# Nanobody variants against an ABM domain-containing protein

The target is a bacterial ABM domain-containing protein.

Target sequence: MYYRITTYSIDPSREEDAYALADSLREQMKAVAGLRTVHACQTDDEGGTMVVSCYDNEEAAAAAQSQIQTILGTMAQYMTSAPEVTAGPVAWEM

Starting nanobody, numbered sequentially along the chain: QVQLQESGGGLVQPGSSLRLSCAASGFTFGDYYMHWVRQAPGKGPEWVSSIDQDGEYKNYATSVKGRFSISRDNPSKTLYLQMNSLRPEDSAVYYCAATKYFFDINSNGNIAYRGQGTQVTVSS

Predicted starting complex, target first:
Amino acid sequence: MYYRITTYSIDPSREEDAYALADSLREQMKAVAGLRTVHACQTDDEGGTMVVSCYDNEEAAAAAQSQIQTILGTMAQYMTSAPEVTAGPVAWEM
Amino acid sequence: QVQLQESGGGLVQPGSSLRLSCAASGFTFGDYYMHWVRQAPGKGPEWVSSIDQDGEYKNYATSVKGRFSISRDNPSKTLYLQMNSLRPEDSAVYYCAATKYFFDINSNGNIAYRGQGTQVTVSS
Repeated sequence: MYYRITTYSIDPSREEDAYALADSLREQMKAVAGLRTVHACQTDDEGGTMVVSCYDNEEAAAAAQSQIQTILGTMAQYMTSAPEVTAGPVAWEM
Repeated sequence: QVQLQESGGGLVQPGSSLRLSCAASGFTFGDYYMHWVRQAPGKGPEWVSSIDQDGEYKNYATSVKGRFSISRDNPSKTLYLQMNSLRPEDSAVYYCAATKYFFDINSNGNIAYRGQGTQVTVSS
């Protein structure tokens, strides 16, 4: 398993619209080969967001990159910071 | 040959306005997300604003939202930044950048093109 964690902020006054857009993209996201799960977490009261994505492996994550960025391109309209990405293979689990 | 050329910077007083331009050549301008990034002396780059390929979706860093306005004119291959209500903390070299995808602006290795920058100095 390979995880990608993306952090950014969204405009808190538009947060409901941002998640409504995410709902509309659900079926396109489910169609991405090798993508297992996506969770969007609120990290503060000011629109801080952490998205945790799990892929089958590093190769699947790399192959999905352009497709995921195309699907999520319209989410940029709600963002008030540039995204930061951290990723790696699973080294331990329970 | 790819070129991005920023212009419109200058020395101004707080509260002033400036309009930055970025002239592009050597690539298909309309296929790219365009961005403004700024860098103050002794600091790392700071993302300012982005605009999608058609100019439909725009976003801004919290520090500039409501004061800055990004736009593009695809026929003339030009990106703009209208900067109003300028503050001393807006002083920086402003760069335009092009990426194929929005989420590439802070990711390694996928920023396609970046200009030489234009200096904006806001001092009282």

All structures and outcomes here are computed, so a score for the modelled interface, not an experiment, settles each comparison.

## D104E

The first design makes the mutation D104E in the binder's CDR3, and predicted binding is essentially unchanged. D104 forms a hydrogen bond with target Q69, whereas glutamate, with the same charge on a longer side chain, only grazes it. That bond seems to contribute little here. The starting sequence remains the incumbent, the best design so far.

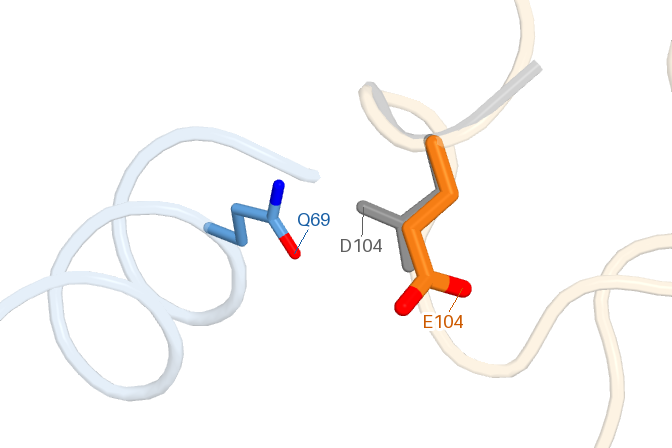
D104E beside target Q69, with the old side chain in gray, the new one in orange and the target in blue. In every panel, a dashed line is a polar contact in that particular model; some don't hold up in repeat predictions, and the text doesn't count them.

## F102V

With F102V, also in CDR3, predicted binding is weaker. The phenylalanine ring rests against target A76, M79 and P83, a nonpolar patch where a helix gives way to a loop. The valine design has no reliable modelled placement, so its contacts are unknown, but a short, branched side chain probably cannot cover the same surface. F102 stays.

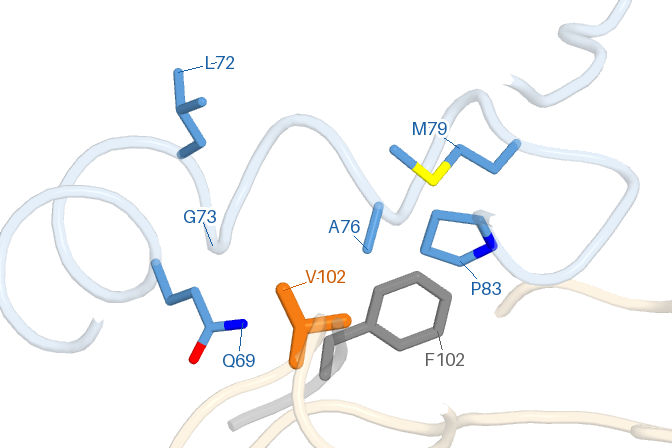
F102V with target Q69, L72, G73, A76, M79 and P83.

## F103I

The neighbouring CDR3 mutation F103I is predicted to bind worse than the incumbent. F103 lies against Q69 and L72 on the target helix and M79 and P83 in the following loop. With isoleucine, the pose becomes uncertain. Both side chains are hydrophobic, which suggests that the size or flat shape of the ring also matters. The mutation is dropped.

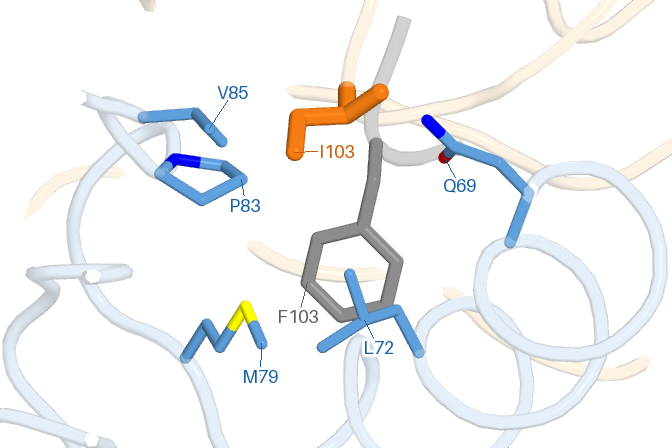
F103I among target Q69, L72, M79, P83 and V85.

## Y101I

Y101I in CDR3 reduces predicted binding. The tyrosine sits against S66 and Q69, two polar residues of the target helix, and no dependable contacts can be assigned to isoleucine. A broad ring with a hydroxyl may suit this polar surface better than a compact aliphatic group. The incumbent keeps Y101.

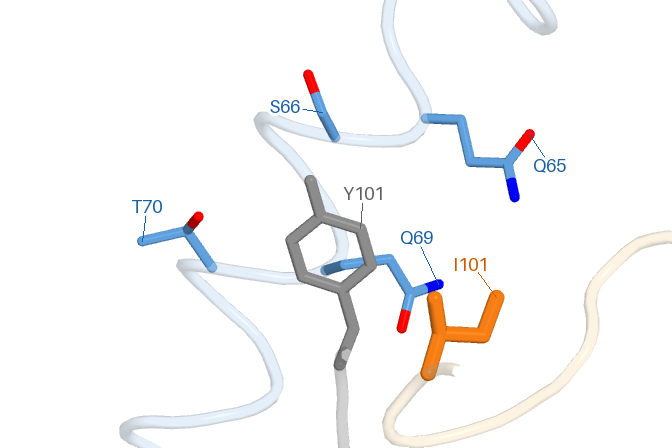
Y101I next to target Q65, S66, Q69 and T70.

## F102I

The CDR3 design F102I is inferior by the score. It gives up the ring that covers target A76, M79 and P83, and its own placement is unresolved. Isoleucine is one carbon larger than valine but also branches next to the backbone, and plausibly neither has the reach of phenylalanine. The incumbent stands.

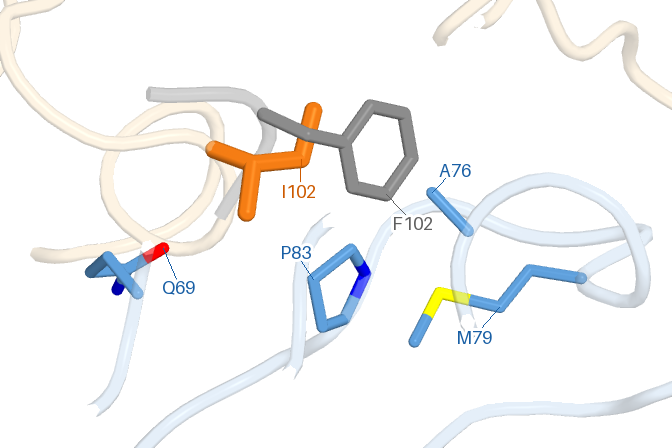
F102I with target Q69, A76, M79 and P83.

## N106R

Predicted binding is reduced by N106R, further along CDR3. The asparagine makes hydrogen bonds to the backbone of target P83 and to target E84. Arginine could in principle pair with that glutamate, but the design yields no trustworthy pose to support such a salt bridge. Its length may be hard to accommodate despite the complementary charge, and it is not adopted.

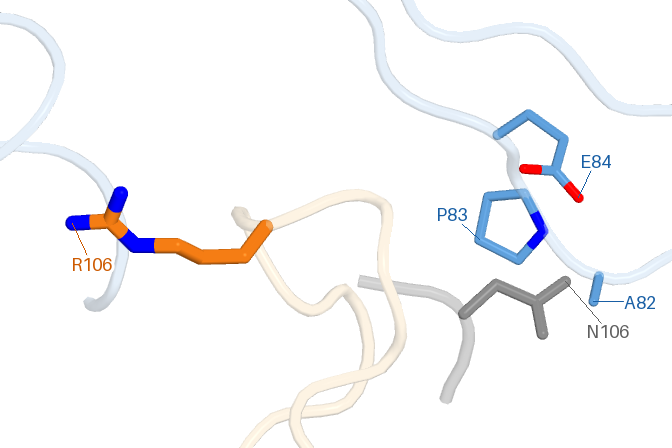
N106R, laid onto the earlier design's pose, near target A82, P83 and E84.

## Y33W

Y33W, in CDR1, is predicted to bind far better. The tyrosine only brushes target G73, while tryptophan packs against A76 on the same helix. Glycine and alanine leave a low, largely nonpolar stretch of helix surface, and the larger indole probably spans a gap that tyrosine leaves open. This design becomes the incumbent, and W33 is carried forward.

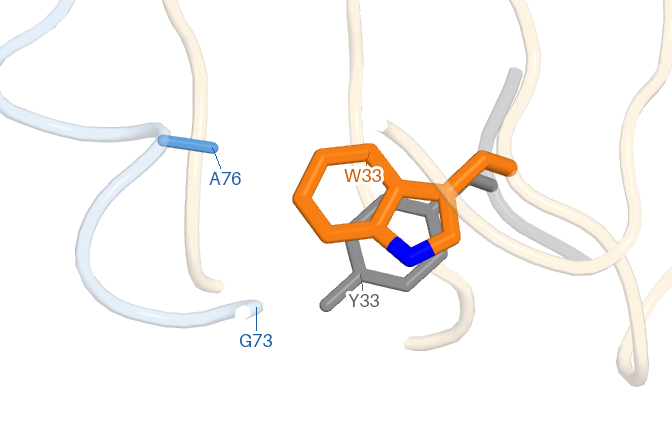
Y33W beside target G73 and A76.

## F103P

F103P in CDR3 makes predicted binding much weaker. In the new incumbent, F103 touches target T6, Q69, L72, M79 and P83. Proline retains only L72 and P83, and binder N106 also loses its hydrogen bond to target E84. Besides removing much of the packing surface, proline restricts the backbone, which may explain the disturbance further along the loop. F103 is retained.

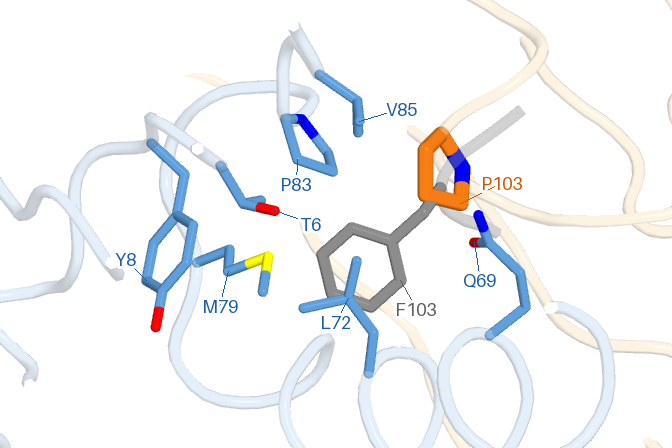
F103P among target T6, Y8, Q69, L72, M79, P83 and V85.

## F102L

The CDR3 mutation F102L is inferior to the incumbent by the score. Leucine still meets target A76 and M79 but no longer reaches P83. Binder residues 102 and 103 both gain backbone hydrogen bonds to target Q69, while F103 leaves target M79 and binder N106 loses its bond to target E84.

The new bonds apparently do not repay these losses. Valine, isoleucine and leucine all fall short, which points to a preference for an aromatic ring, and F102 stays.

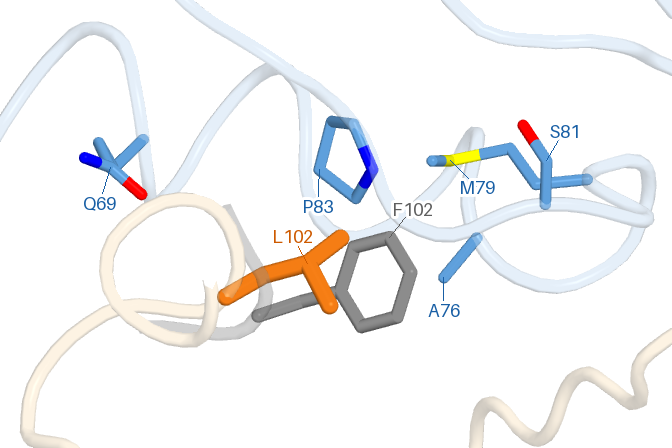
F102L with target Q69, A76, M79, S81 and P83.

## N59I

In CDR2, N59I reduces predicted binding. The asparagine both packs against target A76 and forms a hydrogen bond with its backbone. Isoleucine preserves the packing but has no polar side-chain group to make the bond, so that loss is the likely cost. The incumbent keeps N59.

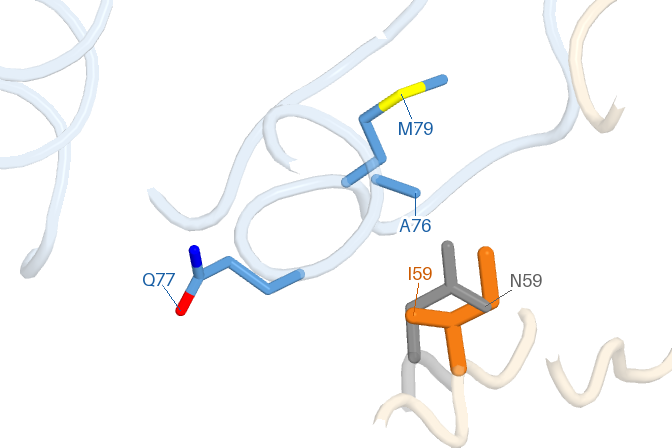
N59I near target A76, Q77 and M79.

## N106Y

The design with N106Y in CDR3 is predicted to bind far worse. In the incumbent, N106 lies against target E84 and is hydrogen-bonded to it, while the tyrosine design cannot be placed with any certainty. Together with the arginine result, this suggests that there is little room for a large side chain here. The mutation is discarded.

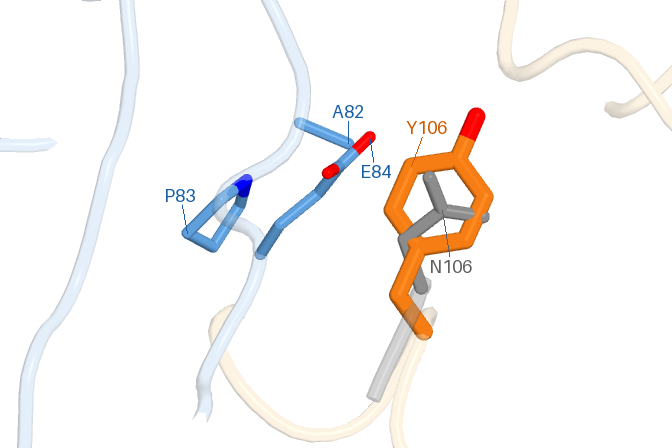
N106Y beside target A82, P83 and E84.

## N106G

N106G, at the same CDR3 position, improves predicted binding. Glycine gives up both the hydrogen bond and the packing with target E84, leaving only a glancing contact with target P83, so the contacts alone do not explain the gain. Removing the side chain may relieve crowding or let the loop take a more favorable backbone shape. The incumbent now carries Y33W and N106G.

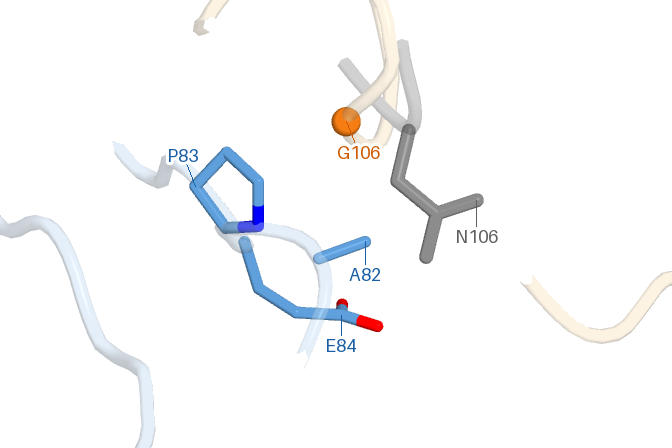
N106G beside target A82, P83 and E84.

## D104E with W33 and G106

Repeated on this incumbent, the CDR3 mutation D104E gives weaker predicted binding. The aspartate now only skims target Q65 and Q69, and glutamate skims Q69 alone, a difference too faint to account for the result. The same mutation is neutral in the starting design, so even a conservative change can depend on the surrounding sequence. D104 stays.

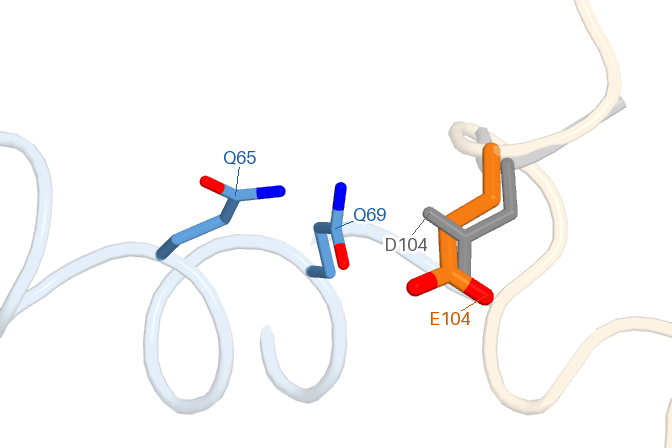
D104E near target Q65 and Q69.

## G106E

G106E in CDR3 is predicted to bind worse. Where glycine hardly reaches target P83, glutamate packs against target A82 and P83, but it also brings a negative charge close to target E84. Repulsion may outweigh the added packing. Charge is unlikely to be the whole explanation at this position, since arginine and tyrosine also fare poorly, and a preference for minimal bulk fits all the variants. G106 is kept.

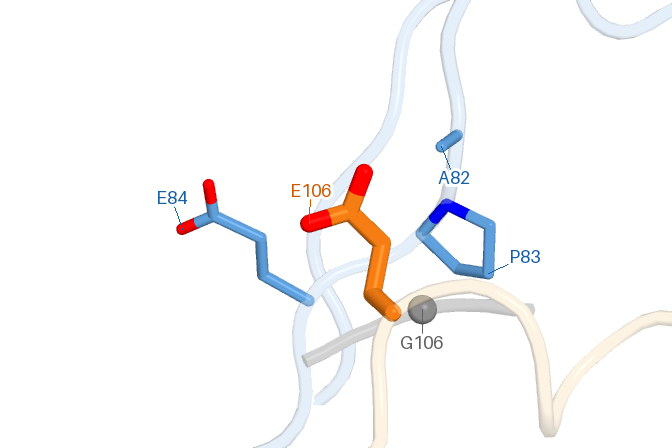
G106E with target A82, P83 and E84.

## K58T

Predicted binding is about the same with K58T in CDR2. Lysine and threonine each make only marginal contact with target Q77. Neither the length nor the positive charge of lysine appears to matter much at this edge of the interface. The incumbent is not replaced.

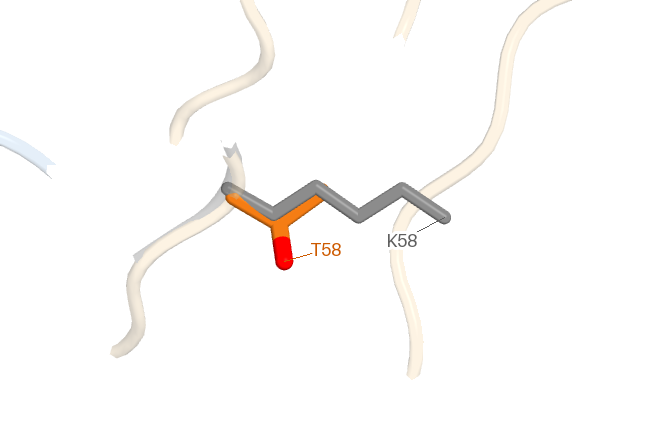
K58T, with no target residue close enough to be drawn.

## K58G

K58G removes that CDR2 side chain altogether and leaves predicted binding effectively unchanged. The faint contact with target Q77 disappears, and elsewhere binder N108 gains a hydrogen bond to the backbone of target V85, with no net benefit. Position 58 looks tolerant, unlike its neighbour N59. The incumbent retains the lysine.

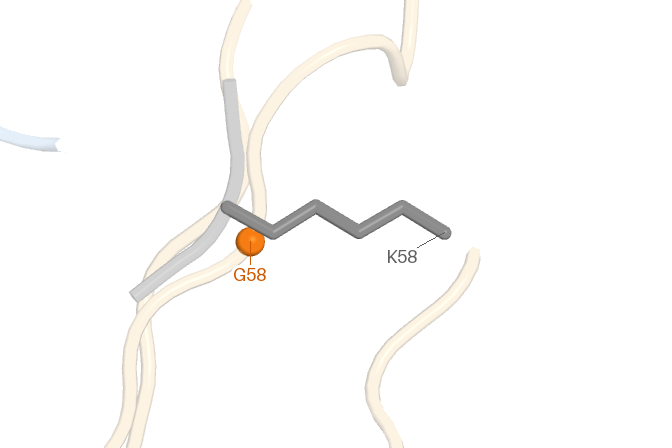
K58G, with no target residue near enough to appear.

## W33P

With W33P in CDR1, predicted binding is greatly reduced. Tryptophan rests on target A76, whereas proline has no lasting contact with the target. The losses spread: binder N59 stops packing against A76, and binder F102 comes away from target M79 and P83.

Binder Y101 gains packing with target Q65 and binder F103 a backbone hydrogen bond to target Q69, but these do not compensate. W33 may help seat the other two CDR loops, although proline could also distort CDR1 itself. W33 stays.

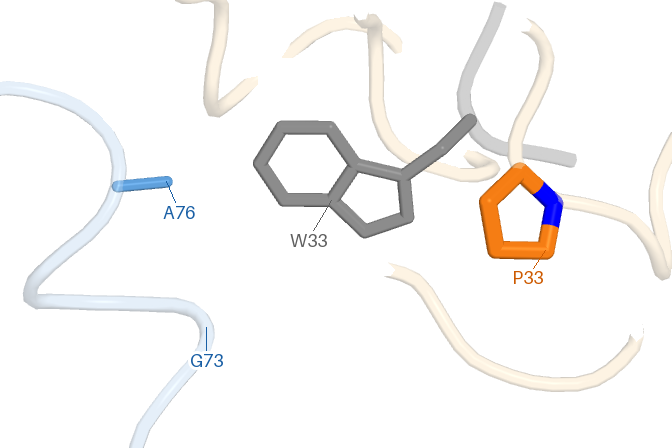
W33P beside target G73 and A76.

## F103W

F103W in CDR3 is superior by the score. Phenylalanine contacts target T6, Q69, L72, M79 and P83. Tryptophan keeps Q69 and P83 and exchanges the others for Q65 and I68 on the target helix and R4 and V85 on its strands.

Elsewhere, binder W33 and the backbone of binder K100 gain hydrogen bonds to target Q69, and binder Y101 packs against target Q65. The backbone hydrogen bond between binder T62 and target T80 is lost. The larger ring probably bridges helix and strands more fully, consistent with the poor results for isoleucine and proline. This design becomes the incumbent.

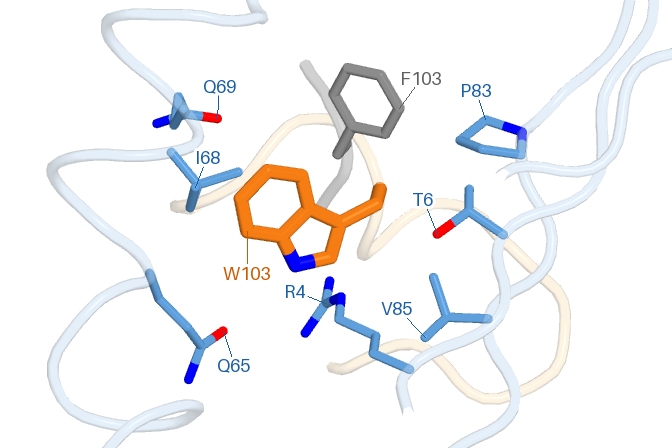
F103W among target R4, T6, Q65, I68, Q69, P83 and V85.

## W33D

W33D in CDR1 is predicted to bind far worse than the incumbent. W33 now both packs against target A76 and donates a hydrogen bond to target Q69, and the short, charged aspartate makes no stable contact in its place. Binder N59 loses its packing with A76, binder K100 its backbone bond to Q69, and binder Y101 its packing with target Q65.

A new hydrogen bond from N59 to the backbone of target M79, and added packing of binder W103 with target Y8 and L72, do not make up for this. As with proline, losing the indole seems to unsettle the neighbouring loops. The mutation is rejected.

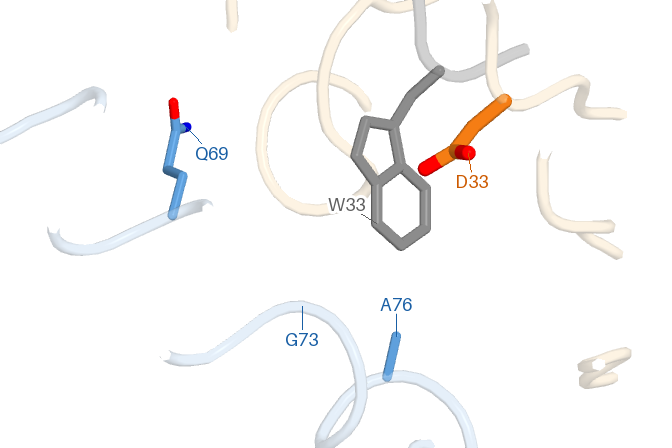
W33D near target Q69, G73 and A76.

## Y33W, F103W and N106G together

The best design overall carries Y33W, F103W and N106G. Its predicted binding is far stronger than that of the start, and its interface is modelled with confidence.

Final sequence: QVQLQESGGGLVQPGSSLRLSCAASGFTFGDYWMHWVRQAPGKGPEWVSSIDQDGEYKNYATSVKGRFSISRDNPSKTLYLQMNSLRPEDSAVYYCAATKYFWDIGSNGNIAYRGQGTQVTVSS

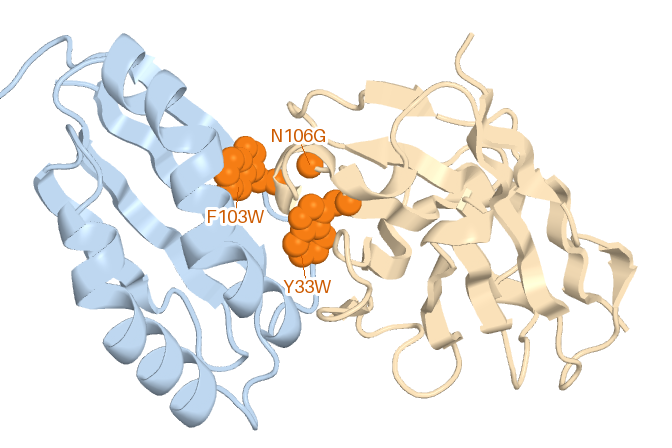
The whole final complex, with the target in pale blue, the binder in pale orange and the side chains that differ from the start as orange spheres.

The predictions favor a binder that lays aromatic side chains along the target helix from Q65 to Q77 and against the adjoining loop and strands. At binder position 33 they favor tryptophan, which reaches target A76 and bonds to target Q69. Position 103 also does best with tryptophan, spanning helix and strands. Position 102 prefers phenylalanine, which in the final design covers target Q69, L72, G73, M79 and P83, and position 101 prefers tyrosine to isoleucine against target Q65, S66 and Q69.

Polar contacts surround this core. Target Q69 also bonds to the backbone of binder K100 and F102, and binder position 59 favors asparagine, which can bond to the backbone of target A76. Position 106 does best as glycine, with neighbouring binder S107 supplying the hydrogen bonds to target E84. Binder W47 lies against target T80, S81 and A82, binder Y57 meets target T74 and Q77, and binder K65 forms a salt bridge with target D11, although no mutation tests these three or S107. Binder position 58 tolerates both replacements tried.

On the binder, the predictions disfavor aliphatic replacements for the rings at 101 to 103, proline at 33 or 103, aspartate at 33 and isoleucine at 59. They also weigh against bulky or charged side chains at 106 and, once W33 and G106 are present, against lengthening D104 to glutamate.